Nanobody Design Against a Stress-Response A/B Barrel Domain

A single tryptophan sits in a loop at the site considered here, beside a helical surface that mixes hydrophobic and charged side chains. The target is a stress-response A/B barrel domain-containing protein from Planctomycetia, and the binder is a 124-residue nanobody. The structures and binding outcomes that follow are all computed, with no experimental affinity measurement behind them.

Target sequence: MRTLLAILAISGMLSMTASLRAEEPIIGHMVYFKLKDQSPAAKQKLVEACKKYLTDHEGTVFFAAGVLGESFDRPVNDREWDVALHLVFKNKAAHDKYAVAERHLKFIDENKANWEKVRVFDSEIAPTK

Starting nanobody: QVQLVESGGGLVQAGGSLTLSCVASGRTDRIYGMGWFRQAPGKEREFVAAIDFLTDTTNYADSVKGRFTISRDDAKNTVYLQMNSLKPEETAVYYCAAPRPLLSWRDEKSYAYWGQGTQVTVSS

In silico complex, binder last:
Amino acid sequence: MRTLLAILAISGMLSMTASLRAEEPIIGHMVYFKLKDQSPAAKQKLVEACKKYLTDHEGTVFFAAGVLGESFDRPVNDREWDVALHLVFKNKAAHDKYAVAERHLKFIDENKANWEKVRVFDSEIAPTK
Amino acid sequence: QVQLVESGGGLVQAGGSLTLSCVASGRTDRIYGMGWFRQAPGKEREFVAAIDFLTDTTNYADSVKGRFTISRDDAKNTVYLQMNSLKPEETAVYYCAAPRPLLSWRDEKSYAYWGQGTQVTVSS
């Protein structure tokens, strides 16, 4: 006669407490600078400033900076800018910390005199999987 | 290190117009925008309008859209609030404020520097 009393583990009730928290969205931060002085040297100076001041911020997932791709001239291409900055942050808190960081403020202070227009596009990046 | 001084307040009849000014001094190179807030007696301070200096974009409270206009004179470190078609309920002390970078248009916690305010009184 085998006793069947040893097999019931009550695990199902505790799994009902699984977190229902919404995941914090990843933030895309895409910035396009139109310069007053549009010389190649001025564009490269801004790209180097982006690399110097805007890399290595806590919570950065991706960094890129570059100039307008001159070979892309389709009607749908927006070409009214000179330098692009592309950052991705793990969440909004990381973006907000970057925005007020002293290195970011130094970047602005040292370079803003040559900015004719700055356009900023922030997105909540949808997960791919 | 940044000082903000409002001016241009006063008494105006309902339906009238008034222009407020906010002059910044000190480390004005660290001012990346300006906003206006107001506080009526016995009420919490509320957002009115703001302008971002890096993008030249503006934002307005719904209650003032179409009647109020924010603008700036960068050479004078001055921001203006043109107030048209004023209503008696807009009687308040008006404050200008400056952020570090402007993280939220409407959240007063985004603003690091504040003026002392200027009284606007709209008579019915």
């Amino acid at each position: 006669m085998r006793t069947l009393l040893a097999i019931l583990a009550i695990s199902g009730m505790l799994s009902m407490t699984a977190s229902l928290r919404a995941e914090e969205p990843i933030i895309g931060h895409m910035v396009y600078f139109k310069l007053k002085d549009q010389s190649p040297a001025a564009k490269q100076k801004l790209v180097e400033a982006c690399k110097k001041y805007l890399t290595d911020h806590e919570g950065t997932v991706f960094f890129a900076a570059g100039v307008l791709g001159e070979s892309f001239d389709r009607p749908v291409n927006d070409r009214e800018w000179d330098v692009a900055l592309h950052l991705v942050f793990k969440n909004k808190a990381a973006h907000d910390k970057y925005a007020v960081a002293e290195r970011h403020l130094k970047f602005i202070d040292e370079n803003k005199a040559n900015w004719e227009k700055v356009r900023v596009f922030d997105s909540e990046i949808a997960p791919t999987k | 290190q940044v000082q903000l001084v409002e001016s241009g307040g006063g008494l105006v009849q309902a339906g009238g117009s008034l222009t407020l000014s906010c002059v910044a001094s000190g480390r004005t190179d660290r001012i990346y925008g300006m906003g206006w807030f107001r506080q009526a007696p016995g009420k919490e301070r509320e957002f009115v309008a703001a302008i971002d200096f890096l993008t030249d974009t503006t934002n307005y409270a719904d209650s003032v859209k179409g009647r109020f206009t924010i603008s700036r004179d960068d050479a004078k470190n001055t921001v203006y609030l043109q107030m048209n078609s004023l209503k008696p309920e807009e009687t308040a002390v008006y404050y200008c404020a400056a952020p570090r970078p402007l993280l939220s248009w409407r959240d007063e916690k985004s603003y690091a520097y504040w003026g002392q305010g200027t009284q606007v009184t709209v008579s019915s």

Residues are numbered sequentially along each chain, not by an antibody scheme. The target's tryptophan is W115, and V118 lies on a nearby strand. The helical part of the site offers hydrophobic A99, V100, L105 and I108, together with H104, acidic D96 and D109, and basic K112. Every change is made in the nanobody, and each variant is compared with the baseline, the best design up to that point.

1. The first variant combines D29N, R30N and Y32I in CDR1. Binder D29 lies near the like-charged target D109 and forms a backbone hydrogen bond with target K112. R30 makes salt bridges to target E102 and D109, while Y32 rests against target L105 and I108 and hydrogen-bonds to D109. Predicted affinity is lower than that of the baseline. No reliable bound arrangement emerges. Losing both a positive charge and a hydroxyl beside an acidic patch may be responsible, but the three effects cannot be separated.

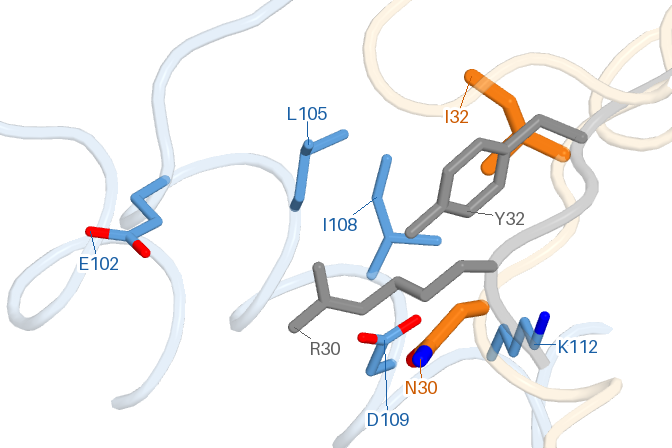
R30N and Y32I near target E102, L105, I108, D109 and K112, with old side chains in gray, new ones in orange and target residues in blue. In every panel, a dashed line is a polar contact in that particular model; the discussion ignores those that don't recur across predictions.

2. P101Y replaces a CDR3 proline that lies against target A99 and V100. The modelled interaction keeps about the strength of the baseline, and the change is not retained. The tyrosine still meets A99 and reaches H104 and I108, while binder Y32 gains contact with target K112. However, Y32 leaves target L105 and binder R30 loses its salt bridge to E102, so gains and losses may cancel.

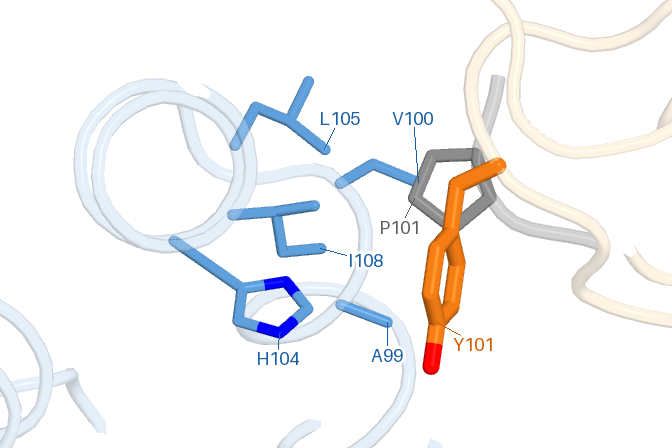
P101Y beside target A99, V100, H104, L105 and I108.

3. D29H, P101L and L103F alter the CDR1 aspartate near target D109 and K112, the proline on target A99 and V100, and a CDR3 leucine against target D96. This variant looks like a worse binder than the baseline in the prediction. Its placement on the target is uncertain. Two larger side chains in CDR3 could crowd the helix, although no single change can be blamed.

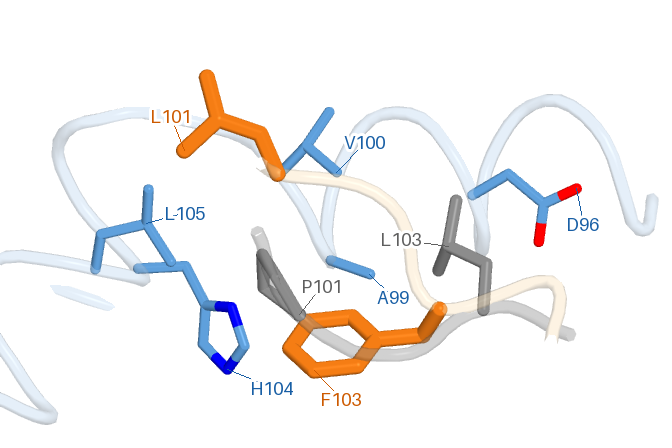
L103F and P101L with target D96, A99, V100, H104 and L105.

4. L103A alone shortens the leucine that touches target D96. The computed affinity falls below that of the baseline. The model no longer settles on a convincing complex. Alanine has only a methyl group, so the leucine's reach probably matters, even though its partner is an acidic residue.

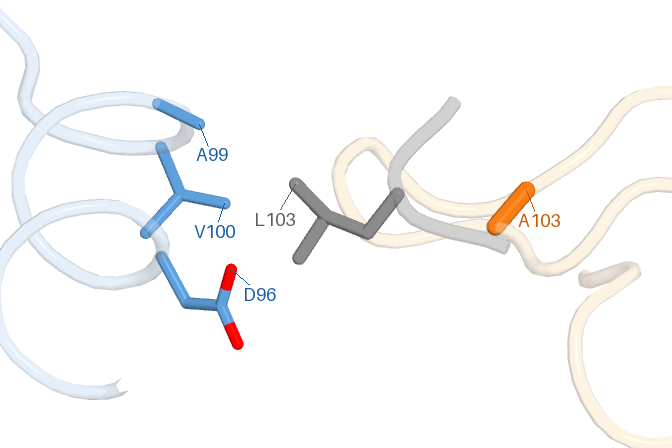
L103A near target D96, A99 and V100.

5. Y32S replaces the tyrosine that covers target L105 and I108 and hydrogen-bonds to D109. The predicted interaction loses strength against the baseline. No dependable binding geometry is found. Serine keeps a hydroxyl but holds it close to the backbone, which suggests that the ring is needed both to cover hydrophobic surface and to carry the hydroxyl to its partner.

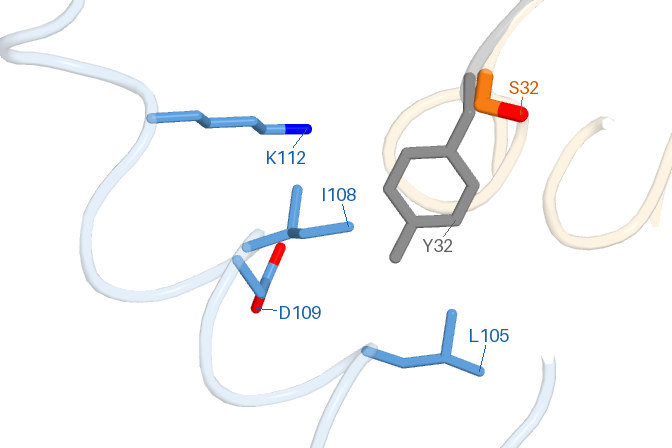
Y32S with target L105, I108, D109 and K112.

6. D29N, R30K, P101T and L103R change two loops together. The original CDR1 pair meets target E102, D109 and K112, and the CDR3 pair meets target D96, A99 and V100. The variant is expected to bind less well than the baseline. It cannot be positioned with confidence. An arginine at 103 might in principle pair with D96, but no such benefit is evident among these four changes.

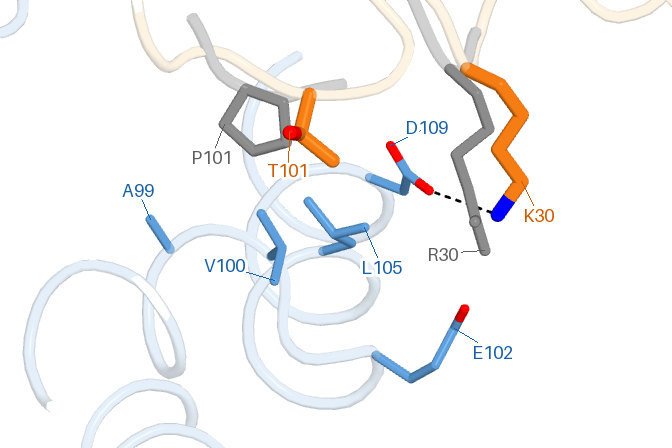
R30K and P101T near target A99, V100, E102, L105 and D109.

7. D29W and Y32G in CDR1 accompany L54F and T55S in CDR2. Binder D29 and Y32 contact the target helix from L105 to K112, L54 rests on target I108, and T55 grazes target V118 and V120. Affinity is predicted to be lower than the baseline's. The bound position is unresolved. Removing the Y32 ring is a plausible cause, given variant 5, but the other changes may contribute.

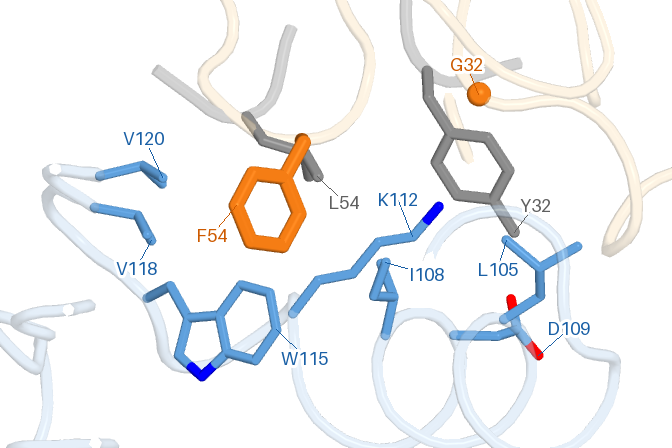
L54F and Y32G with target L105, I108, D109, K112, W115, V118 and V120.

8. L54F is now made alone, at the leucine that contacts target I108. The interaction is computed to be weaker than that of the baseline. No trustworthy complex results. Both side chains are hydrophobic, so the likely difficulty is shape: a broad, rigid ring may not fit where leucine does.

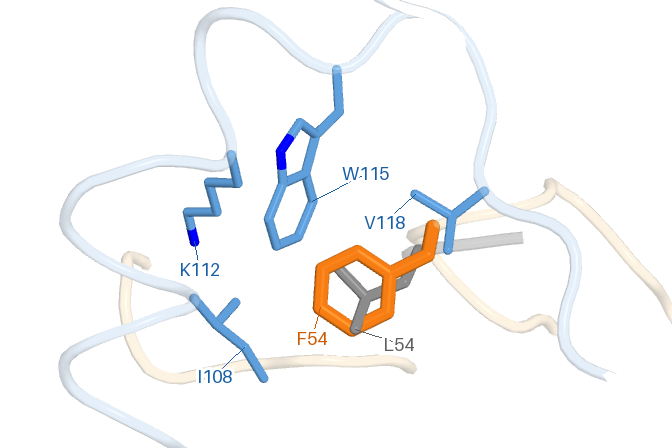
L54F, laid onto the earlier design's pose, near target I108, K112, W115 and V118.

9. A112D puts a negative charge on a binder CDR3 position that has no persistent target contact. In the model, the variant looks like neither a better nor a worse binder, and the baseline stays. The aspartate also remains clear of the target, which probably explains the outcome. Elsewhere, binder D29 loses its backbone hydrogen bond to target K112 at no apparent cost.

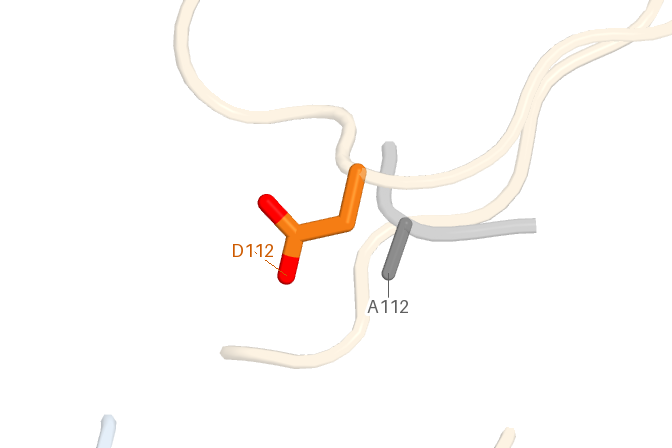
A112D in the binder, with no target residue close enough to draw.

10. L54I exchanges the leucine on target I108 for its isomer. Predicted affinity is higher, and this variant becomes the baseline. Isoleucine keeps the I108 contact and adds one with target W115. Binder D29 loses both its hydrogen bond to target K112 and its unfavorable proximity to D109. Branching nearer the backbone seems to suit this hydrophobic patch, improving the fit without adding bulk.

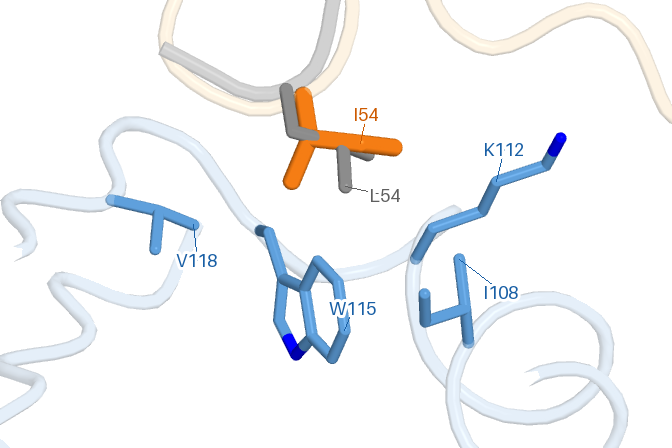
L54I with target I108, K112, W115 and V118.

11. R30K, I54F, T55S and P101M touch all three CDRs. In the baseline, R30 pairs with target E102 and D109 and lies on L105, I54 meets I108 and W115, T55 meets V118, and P101 meets A99 and V100. The modelled interaction loses a great deal of strength. No credible bound arrangement remains. Phenylalanine at 54, already unfavorable alone, is a likely contributor.

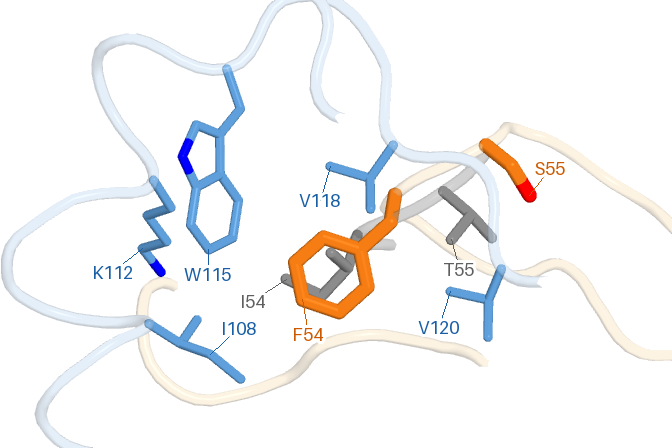
I54F and T55S near target I108, K112, W115, V118 and V120.

12. P99D, P101Y, S110T and A112K all fall in CDR3. Of the old residues, only P101 has steady contacts, with target A99 and V100. The variant is predicted to be a far better binder, and all four changes enter the baseline. Y101 spreads across target A99, H104, L105 and I108, while the other three new residues make no lasting contact. Target K112 gains a contact with binder Y32 and a backbone hydrogen bond with binder F53, though it also nears the like-charged framework R72. The binder's R30 loses E102, Y32 loses L105 and I54 loses W115. The tyrosine's broad coverage looks useful, but P101Y alone was neutral in variant 2. It may depend on I54, or on its CDR3 neighbors reshaping the loop.

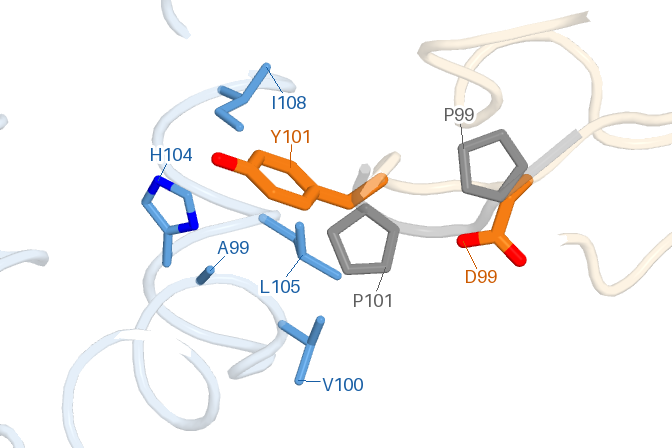
P101Y and P99D with target A99, V100, H104, L105 and I108.

13. D29G, F53L, R100K and Y101I come next. Binder D29 now has no steady contact, F53 makes the backbone hydrogen bond to target K112, R100 lies on L105 and forms salt bridges with E102 and D109, and Y101 spans four helical residues. The computed affinity is lower than the baseline's. G29 only brushes D109, L53 loses the hydrogen bond, K100 just grazes L105, and I101 keeps only A99 and L105. Binder R30 regains E102 and L105, and I54 regains W115, evidently without compensating. The lost salt bridges and reduced coverage of the helix are plausible causes.

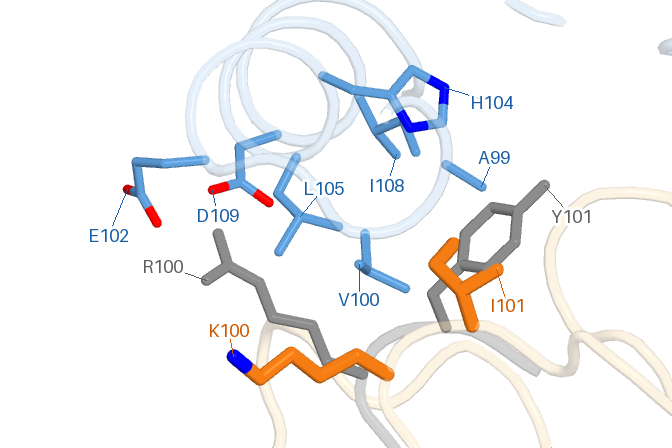
Y101I and R100K near target A99, V100, E102, H104, L105, I108 and D109.

14. K109S removes a charge from a binder CDR3 residue that does not steadily touch the target. The predicted interaction holds roughly the strength of the baseline, and the lysine is kept. Serine makes no regular contact either, consistent with a position outside the interface.

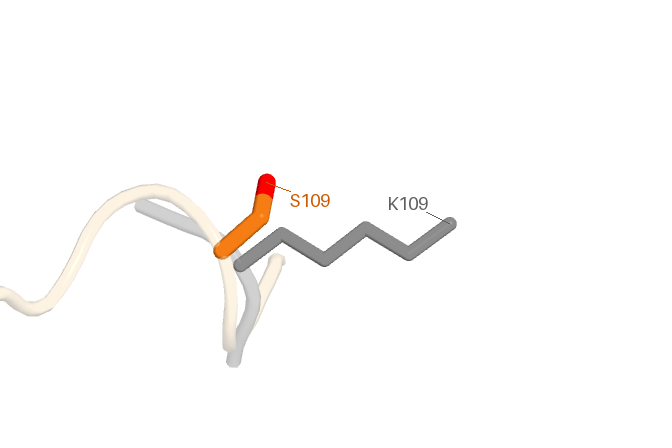
K109S in the binder, with no target residue near enough to show.

15. D29P and R30K in CDR1 join T57R in CDR2. Binder R30 lies against target D109 and forms a salt bridge with it, whereas D29 and T57 have no stable contacts. The model makes this a better binder, and it becomes the baseline. K30 only skims D109, and P29 and R57 stay off the target, so the contacts do not explain the gain. Proline may stiffen CDR1, or the added net positive charge may suit the acidic patch, but neither effect is isolated.

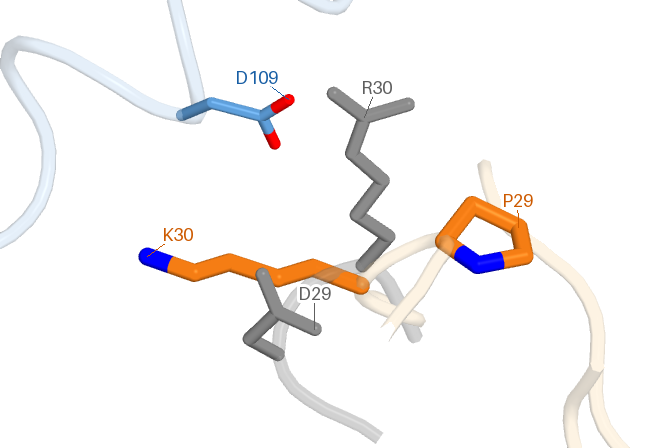
R30K and D29P near target D109.

16. I54W, T55I, Y101N and L103I alter both ends of the interface. Binder I54 rests on target V118 and T55 lightly touches it, Y101 covers A99, H104, L105 and I108, and L103 meets D96 and V100. Predicted affinity is far lower than the baseline's. The complex cannot be placed reliably. A large ring at 54 and the loss of the ring at 101 are both reasonable suspects.

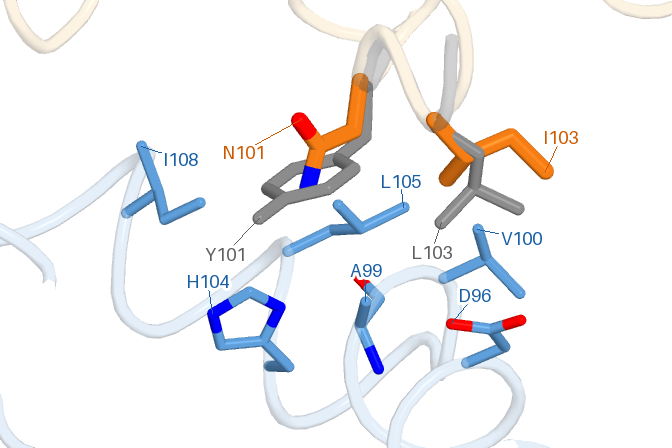
Y101N and L103I, laid onto the earlier design's pose, with target D96, A99, V100, H104, L105 and I108.

The best design overall is variant 15, which carries D29P, R30K, L54I, T57R, P99D, P101Y, S110T and A112K. Its interface is modelled with confidence, and it is predicted to bind far better than the starting nanobody.

Final nanobody: QVQLVESGGGLVQAGGSLTLSCVASGRTPKIYGMGWFRQAPGKEREFVAAIDFITDRTNYADSVKGRFTISRDDAKNTVYLQMNSLKPEETAVYYCAADRYLLSWRDEKTYKYWGQGTQVTVSS

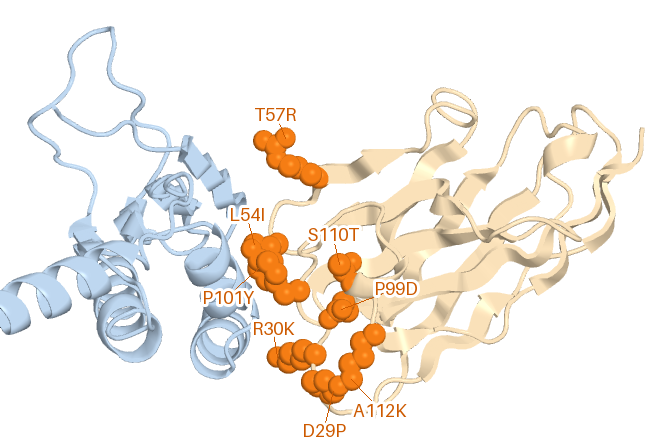
The whole final complex, with the target in pale blue, the binder in pale orange and side chains that differ from the start as orange spheres.

The predictions favor a binder that covers the target's helical surface with two tyrosines. Y32 lies against target I108 and K112 and hydrogen-bonds to D109, including its backbone, while Y101, in the context of the other retained changes, spans target A99, H104, L105 and I108. Binder R100 complements them by lying along L105 and pairing with target D109, and L103 provides a long aliphatic side chain against target D96 and V100. In CDR2, F53 makes a backbone hydrogen bond to target K112, and position 54 is best served by isoleucine, which finishes against target V118. Contact with W115 and a salt bridge from binder position 30 both appear dispensable, and the tested changes at binder positions 109 and 112 matter little when made alone.

The clearest things to avoid are a small residue at binder position 32 or 103 and a bulky aromatic at 54. Replacing R100 or Y101 also appears unfavorable, although that evidence comes only from combined changes.